The starting design is a 63-residue minibinder set against thymidylate kinase from Gammaproteobacteria. Its first and third helices lie on the enzyme, an acidic loop meets a glycine-rich target loop, and its tail tucks into a pocket. All structures and binding effects here are computed, not measured.

Target sequence: MESTKRGRFITLEGIEGAGKSTQVDQLARLLRERGLSLITTREPGGSPIAERLRALLLDPLNTGMSETAELLLMFAARAEHLERTICPALESGIWVICDRFTDATYAYQGGGRGVDPARIAILENLVQGSLRPDLTLLFDLPPVLGLERARRRRGQADRFEQEALRFFESVRAVYRERAHACPERYRLIDASASLPEVTDHVRELATVFIDLTLNGRYADSNA

Starting binder: MFRVPNLDDDDDTLIEFTDNEVERAKYLARKFLKKHGSSFDLDDLAEKGNDFAFYLAAGLLTF

In silico complex, binder last:
């Protein structure tokens, strides 16, 4: 019986209102039940230098920063997070659950803000080398439902709602495109379902992934 | 001070945006909205309780 020496890198992705934070907790619970060592983390941040780089992006004095400089700073923060937190854990056999990762940059900066995905890919390769999530859970939610979940009182500015929907529709489209292009890594989860149904689906998918990984005898052939 | 419900939780948890986060979100929102021929005052919308201003801000601050 052979087992992998490194931990597994699991990411959760999706638009606001998809229930990702609840599912991070549920996934962490499942991994602990299975006897796995794990950490949970999130982007942006996860290390002291990454937080300082984030502060440069947020500083009002820097709002004129070029698109290229913004993208470079985002990936510099990611590089620190990888070096300080994610990669050491994985190398020690510790599993990592990360609330958003580089897929979010493709979706939000690429889809939402119009950044050229080829430029994102260059930086992804530079910062990560061959490192990619082993499993990405995509919580797929129509943006209209996310906005309905945000609307706790009578809405107004129907035109503003349409602009917000346009942004999030572009974000969702990129997420779905990436998932369809790489089905061996991505698992789509219908986030419009009830919370218990979403949790059951997450647990089912994660259990399959854990079992295949721990047995080491089965190739992942879903690609 | 800019506080919103955490849409990814089932409880009444609030996410508090720092002043810098608010300013960056406003900058990005104005750029996005101008691209589509729209102009909105995010502070005014937020003071009037427009939940969509917060939702868009959260998305624009994501990377």

Each mutant is built on the current lead, initially this design, and compared with it. Substitutions are always in the binder.

Q: What happens to affinity when Asp8→Ser, Leu56→Pro and Phe63→Glu are introduced?

A: Predicted affinity falls sharply, and no reliable pose emerges. In the lead, Asp8 hydrogen-bonds to the backbone of target Gly17, Ala18 and Gly19, while Leu56 and Phe63 rest on hydrophobic patches. Losing the aspartate, bending the third helix with proline or burying a charge could each contribute.

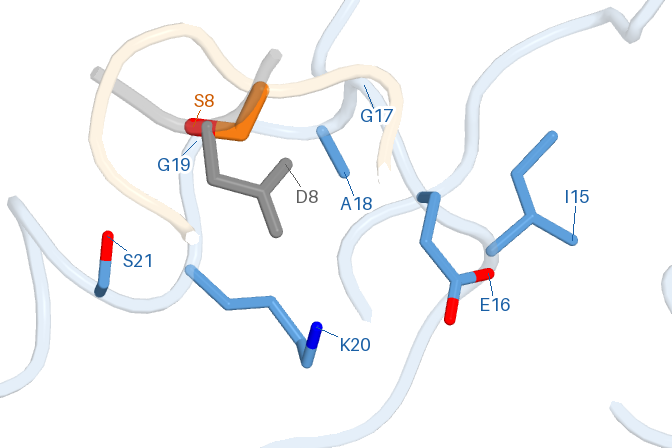
Asp8→Ser beside target Gly17 to Ser21, with the old side chain gray, the new one orange and target residues blue. Throughout, dashed lines are the polar contacts of just the one model drawn; only those that persist from model to model count as bonds in the text.

Q: Does the Ala53→Met, Leu56→Lys, Phe63→Ile mutant hold on more tightly?

A: Seemingly not; its predicted grip loosens and its placement is uncertain. Leu56 normally sits among target Phe160, Ala164 and Phe167, a nonpolar setting likely to suit lysine poorly, though the three effects cannot be separated.

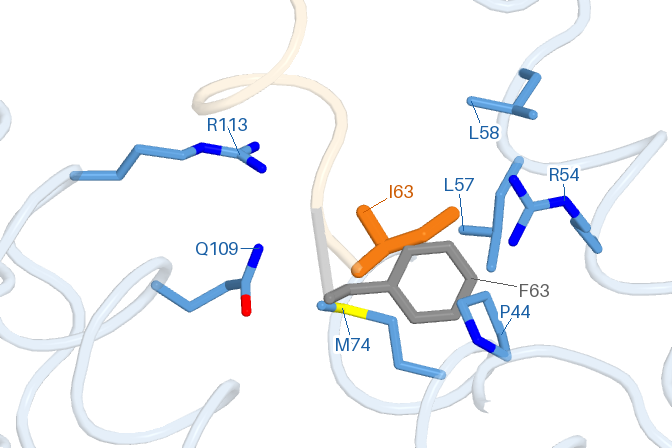
Phe63→Ile among target Pro44, Leu57 and Met74.

Q: Does Leu60→Trp weaken or strengthen the binder's grip?

A: It weakens it in the model, leaving no trustworthy pose. Leu60, on the third helix, leans against target Phe167, where a bulky indole may not fit.

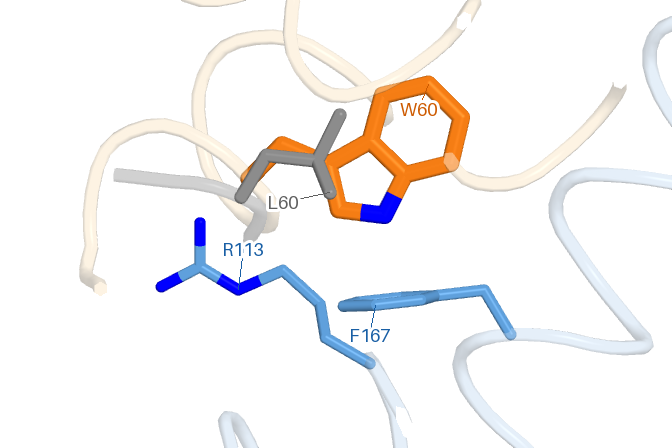
Leu60→Trp near target Arg113 and Phe167.

Q: What is the verdict on Arg24→Asn, Ser38→Tyr and Thr62→Glu: help, hindrance or neither?

A: A large predicted hindrance, with no dependable pose. In the lead, Arg24 forms a salt bridge with target Glu70, while Ser38 and Thr62 hydrogen-bond to target Glu163 and Glu16, respectively. The substitutions plausibly spoil these pairings with acidic groups.

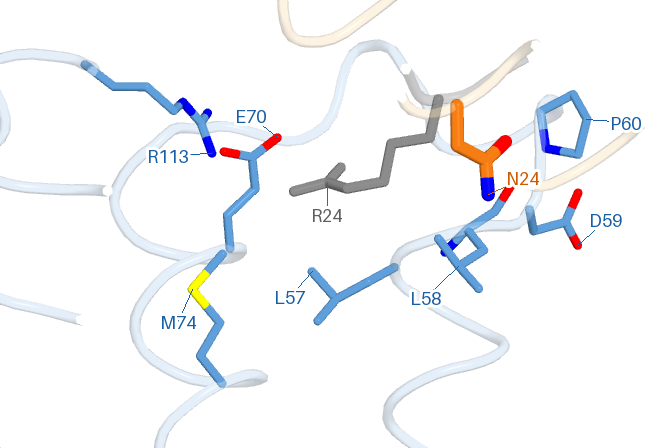
Arg24→Asn, laid onto the earlier design's pose, near target Leu57, Leu58 and Glu70.

Q: After Leu56→Val, does the binder bind more or less avidly?

A: Far less avidly, by prediction, and it cannot be placed with confidence. Valine is shorter and less comfortable in a helix, so it may fail to fill the space between target Phe160, Ala164 and Phe167.

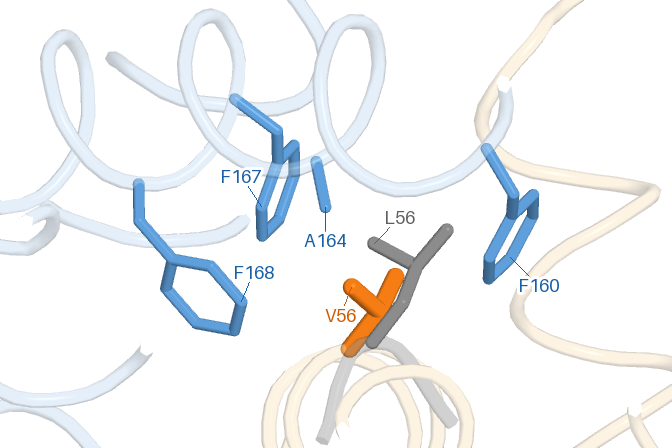
Leu56→Val facing target Phe160, Ala164 and Phe167.

Q: Do Asp10→Arg, Phe52→Lys and Leu60→Tyr leave binding unchanged?

A: No, predicted binding goes down, and the pose is unresolved. In the lead, Asp10 touches target Leu195, and Phe52 lies against target Leu147 and Arg151. Lysine may repel that arginine, or tyrosine may crowd target Phe167.

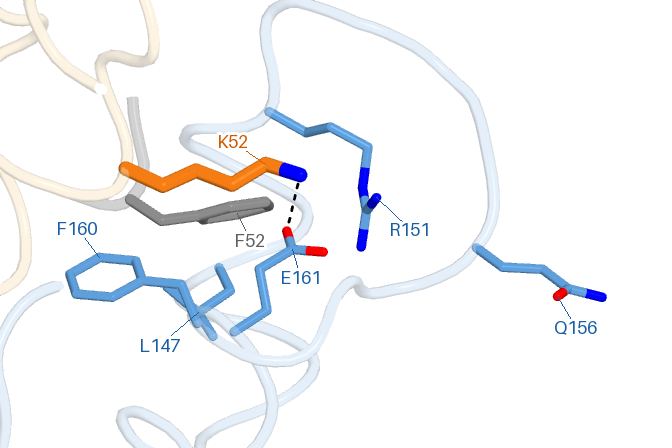
Phe52→Lys near target Leu147, Arg151 and Glu161.

Q: What happens to affinity when Ala53→Phe is introduced?

A: Predicted affinity rises greatly, and this mutant becomes the current lead. This third-helix position touches target Phe160 before and after, but an aromatic ring probably covers it much more fully than a methyl group. Binder Phe32 and Phe40 also gain contacts with target Arg166 and Glu163, respectively.

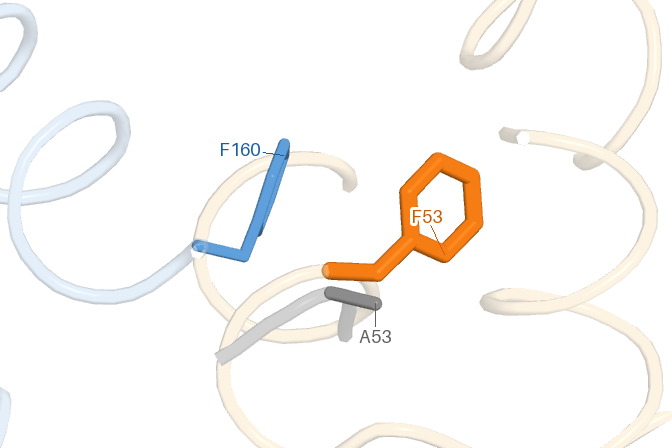
Ala53→Phe against target Phe160.

Q: Does the Pro5→Tyr mutant hold on more tightly?

A: Seemingly not; its modelled grip stays similar. Either residue at this strand position rests against target Arg152, so the larger ring finds no new partner.

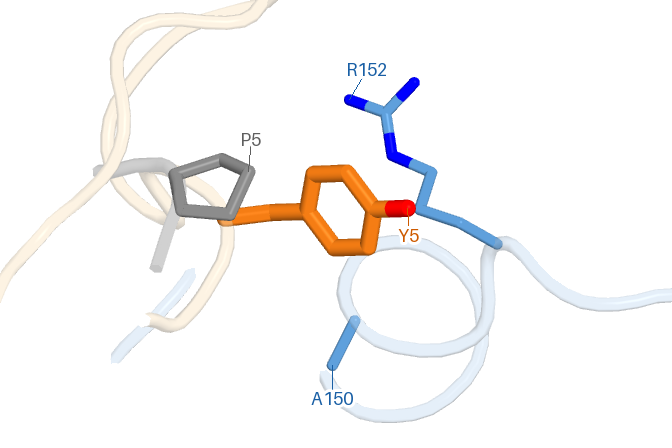
Pro5→Tyr beside target Ala150 and Arg152.

Q: Would Phe32→Tyr weaken or strengthen the grip?

A: It is predicted to weaken it. On the first helix, tyrosine keeps the contact with target Phe167 and hydrogen-bonds to its backbone, but loses touch with target Arg166. Taking the hydroxyl out of water may cost more than the new bond repays.

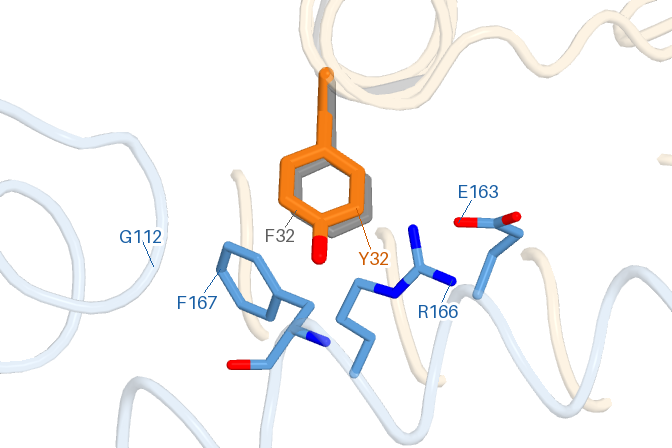
Phe32→Tyr beside target Arg166 and Phe167.

Q: Are Leu7→Phe, Asp51→Glu and Leu56→Phe together a help, a hindrance or neither?

A: Neither, really, as computed. Phe56 keeps leucine's partners, suggesting room for a large hydrophobic side chain. Binder position 7 trades target Arg149 and Ala150 for Glu16, while Glu51 lacks aspartate's hydrogen bond to the backbone of target Arg152. Gains and losses may cancel.

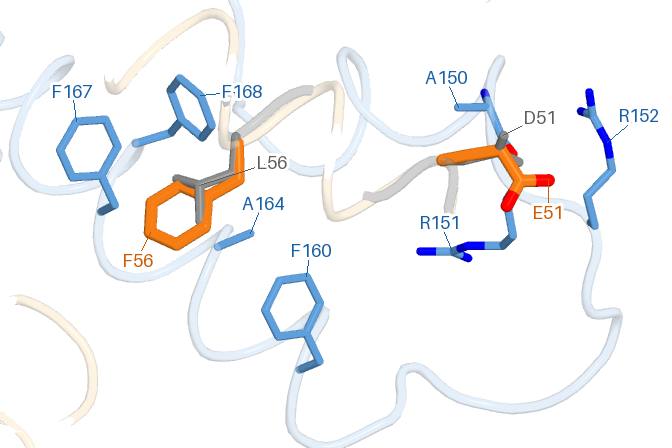
Leu56→Phe and Asp51→Glu with target Arg152, Phe160 and Phe167.

Q: After Asn20→Ile, Phe52→Lys and Phe53→Trp, is binding more or less avid?

A: Less avid, the model suggests. Lys52 forms a salt bridge with target Asp158 but sits near the like charge of target Arg151. Trp53 still meets target Phe160, and Ile20 exchanges target Leu58 for Asp59. Repulsion is a possible cause, though no substitution is isolated.

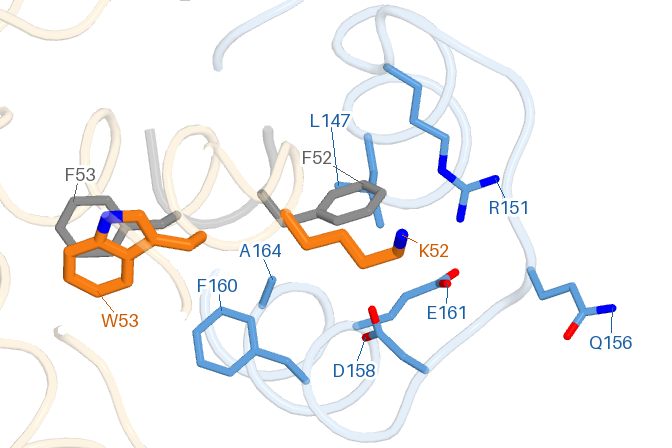
Phe52→Lys and Phe53→Trp near target Arg151, Asp158 and Phe160.

Q: Do Leu45→Ala, Phe52→Leu and Phe63→His leave binding unchanged?

A: No, predicted binding drops steeply. Shortening Leu45 on the second helix removes its contact with target Phe160, whereas Leu52 keeps most of its neighbours. His63 gives up target Pro44, Arg54, Met74 and Arg78 for Tyr108. Lost hydrophobic packing at binder positions 45 and 63 is a reasonable explanation.

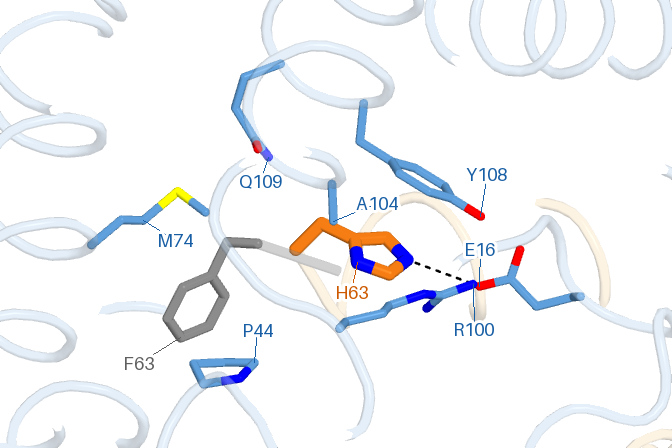
Phe63→His with target Pro44, Met74 and Tyr108.

Q: What happens to affinity with Asp10→Val?

A: Computed affinity holds steady. This loop residue stays against target Leu195 and adds a backbone hydrogen bond to target Thr22, perhaps offset by binder Phe63 losing its bond to target Arg78.

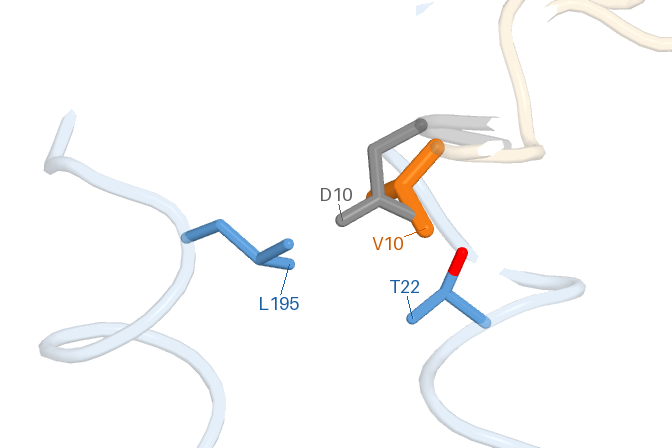
Asp10→Val near target Thr22 and Leu195.

Q: Does the Asn20→Met mutant hold on more tightly?

A: Seemingly not; the predicted grip is similar. From the first helix, methionine keeps target Leu58 and Pro60 and adds Asp59, a charged partner that probably offers it little.

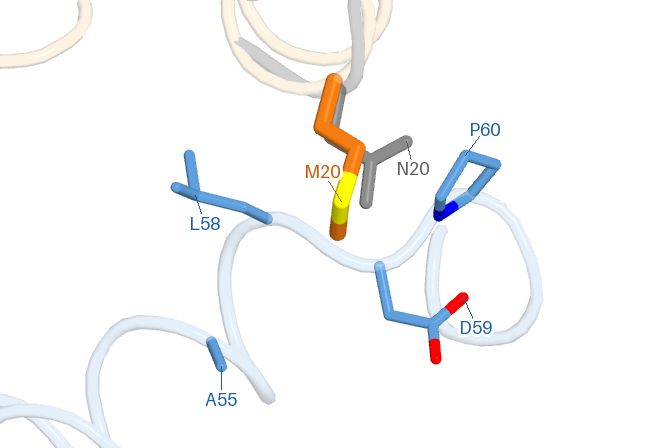
Asn20→Met beside target Leu58, Asp59 and Pro60.

Q: Do His36→Phe, Phe52→Thr and Phe63→Ile weaken or strengthen the grip?

A: Neither; the modelled grip is essentially unchanged. Phe36 stays on target Arg166, Thr52 retains target Leu147 and Glu161, and Ile63 occupies the pocket of target Pro44, Leu57 and Met74. In this combination, binder positions 52 and 63 apparently manage without aromatic rings.

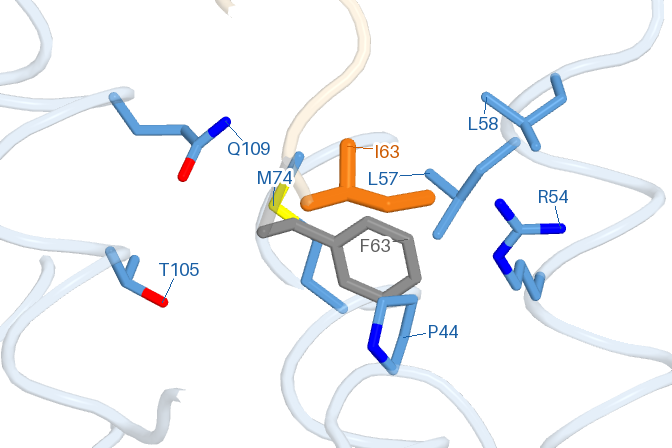
Phe63→Ile among target Pro44, Leu57, Leu58 and Met74.

Q: What is the verdict on Asp9→Pro: help, hindrance or neither?

A: A predicted help, and this mutant becomes the current lead. Aspartate only grazes target Ser21 and Thr22, and proline just brushes target Gly17, Gly19 and Arg149, so direct contacts explain little. Proline may instead reshape the loop: binder Asn6 gains a backbone hydrogen bond to target Arg149, and binder Leu7 reaches target Glu16.

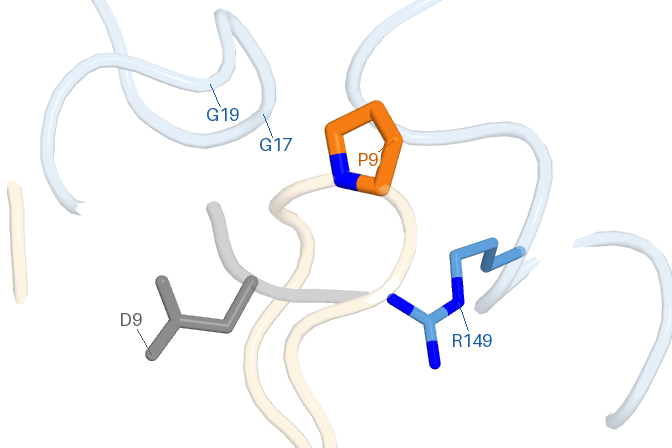
Asp9→Pro near target Gly17, Gly19 and Arg149, with the old binder laid onto the new pose.

Q: After Leu7→Phe, Asp51→Pro and Phe52→Thr, does the binder bind more or less avidly?

A: More avidly, by prediction, so all three join the current lead. Phe7 lies against target Glu16 and Ala150. Pro51 exchanges a salt bridge with target Arg153 for contact with Arg151, and Thr52 adds a hydrogen bond to target Glu161. Binder Tyr55 also gains a bond to the backbone of target Glu16. Proline may suit the start of the third helix, but the credit belongs to the set.

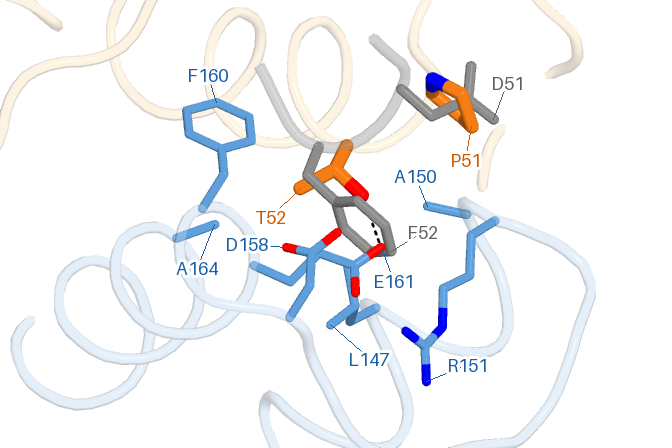
Phe52→Thr and Asp51→Pro near target Leu147, Arg151 and Glu161.

Q: Does Arg24→Lys leave binding unchanged?

A: Yes, essentially unchanged in the model. Lysine loses some packing but preserves the salt bridge to target Glu70 and the hydrogen bond to the backbone of target Leu57, which may be what this first-helix position needs.

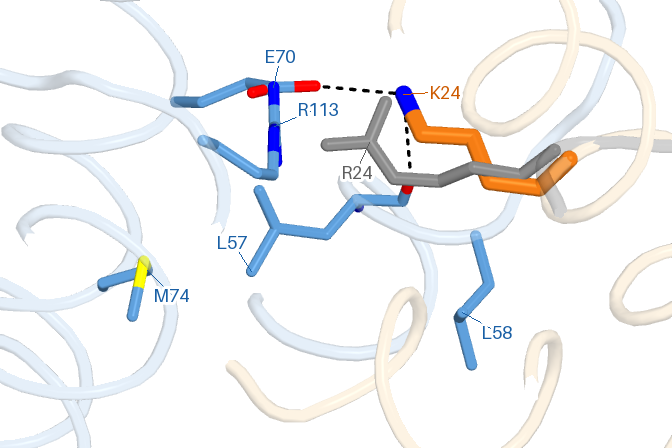
Arg24→Lys near target Leu57 and Glu70.

The best design overall carries Leu7→Phe, Asp9→Pro, Asp51→Pro, Phe52→Thr and Ala53→Phe. It is predicted to bind far better than the start, with a confidently modelled interface.

Final binder: MFRVPNFDPDDDTLIEFTDNEVERAKYLARKFLKKHGSSFDLDDLAEKGNPTFFYLAAGLLTF

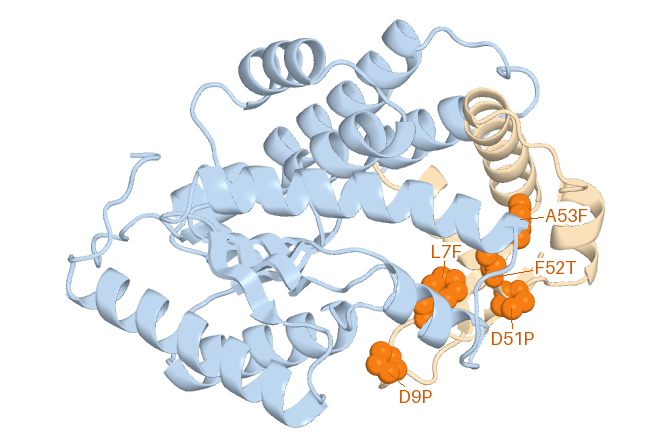
The final complex, with the target pale blue, the binder pale orange and side chains that differ from the start as orange spheres.

The predictions chiefly favor hydrophobic cover for target Phe160, Ala164 and Phe167. On the binder, that means phenylalanine at 53 and 32, leucine or possibly phenylalanine at 56, and leucine at 60 and probably 45. They also favor proline at 9, and Phe7, Pro51 and Thr52 as a group. With less direct evidence, they support keeping binder Asp8 against the glycine-rich loop, a positive charge at 24 facing target Glu70, and phenylalanine or isoleucine at 63.

They disfavor valine at binder position 56, tryptophan at 60 and tyrosine at 32. Lysine at 52 or 56, proline at 56 and polar residues at 63 also look risky, although these appear only alongside other substitutions.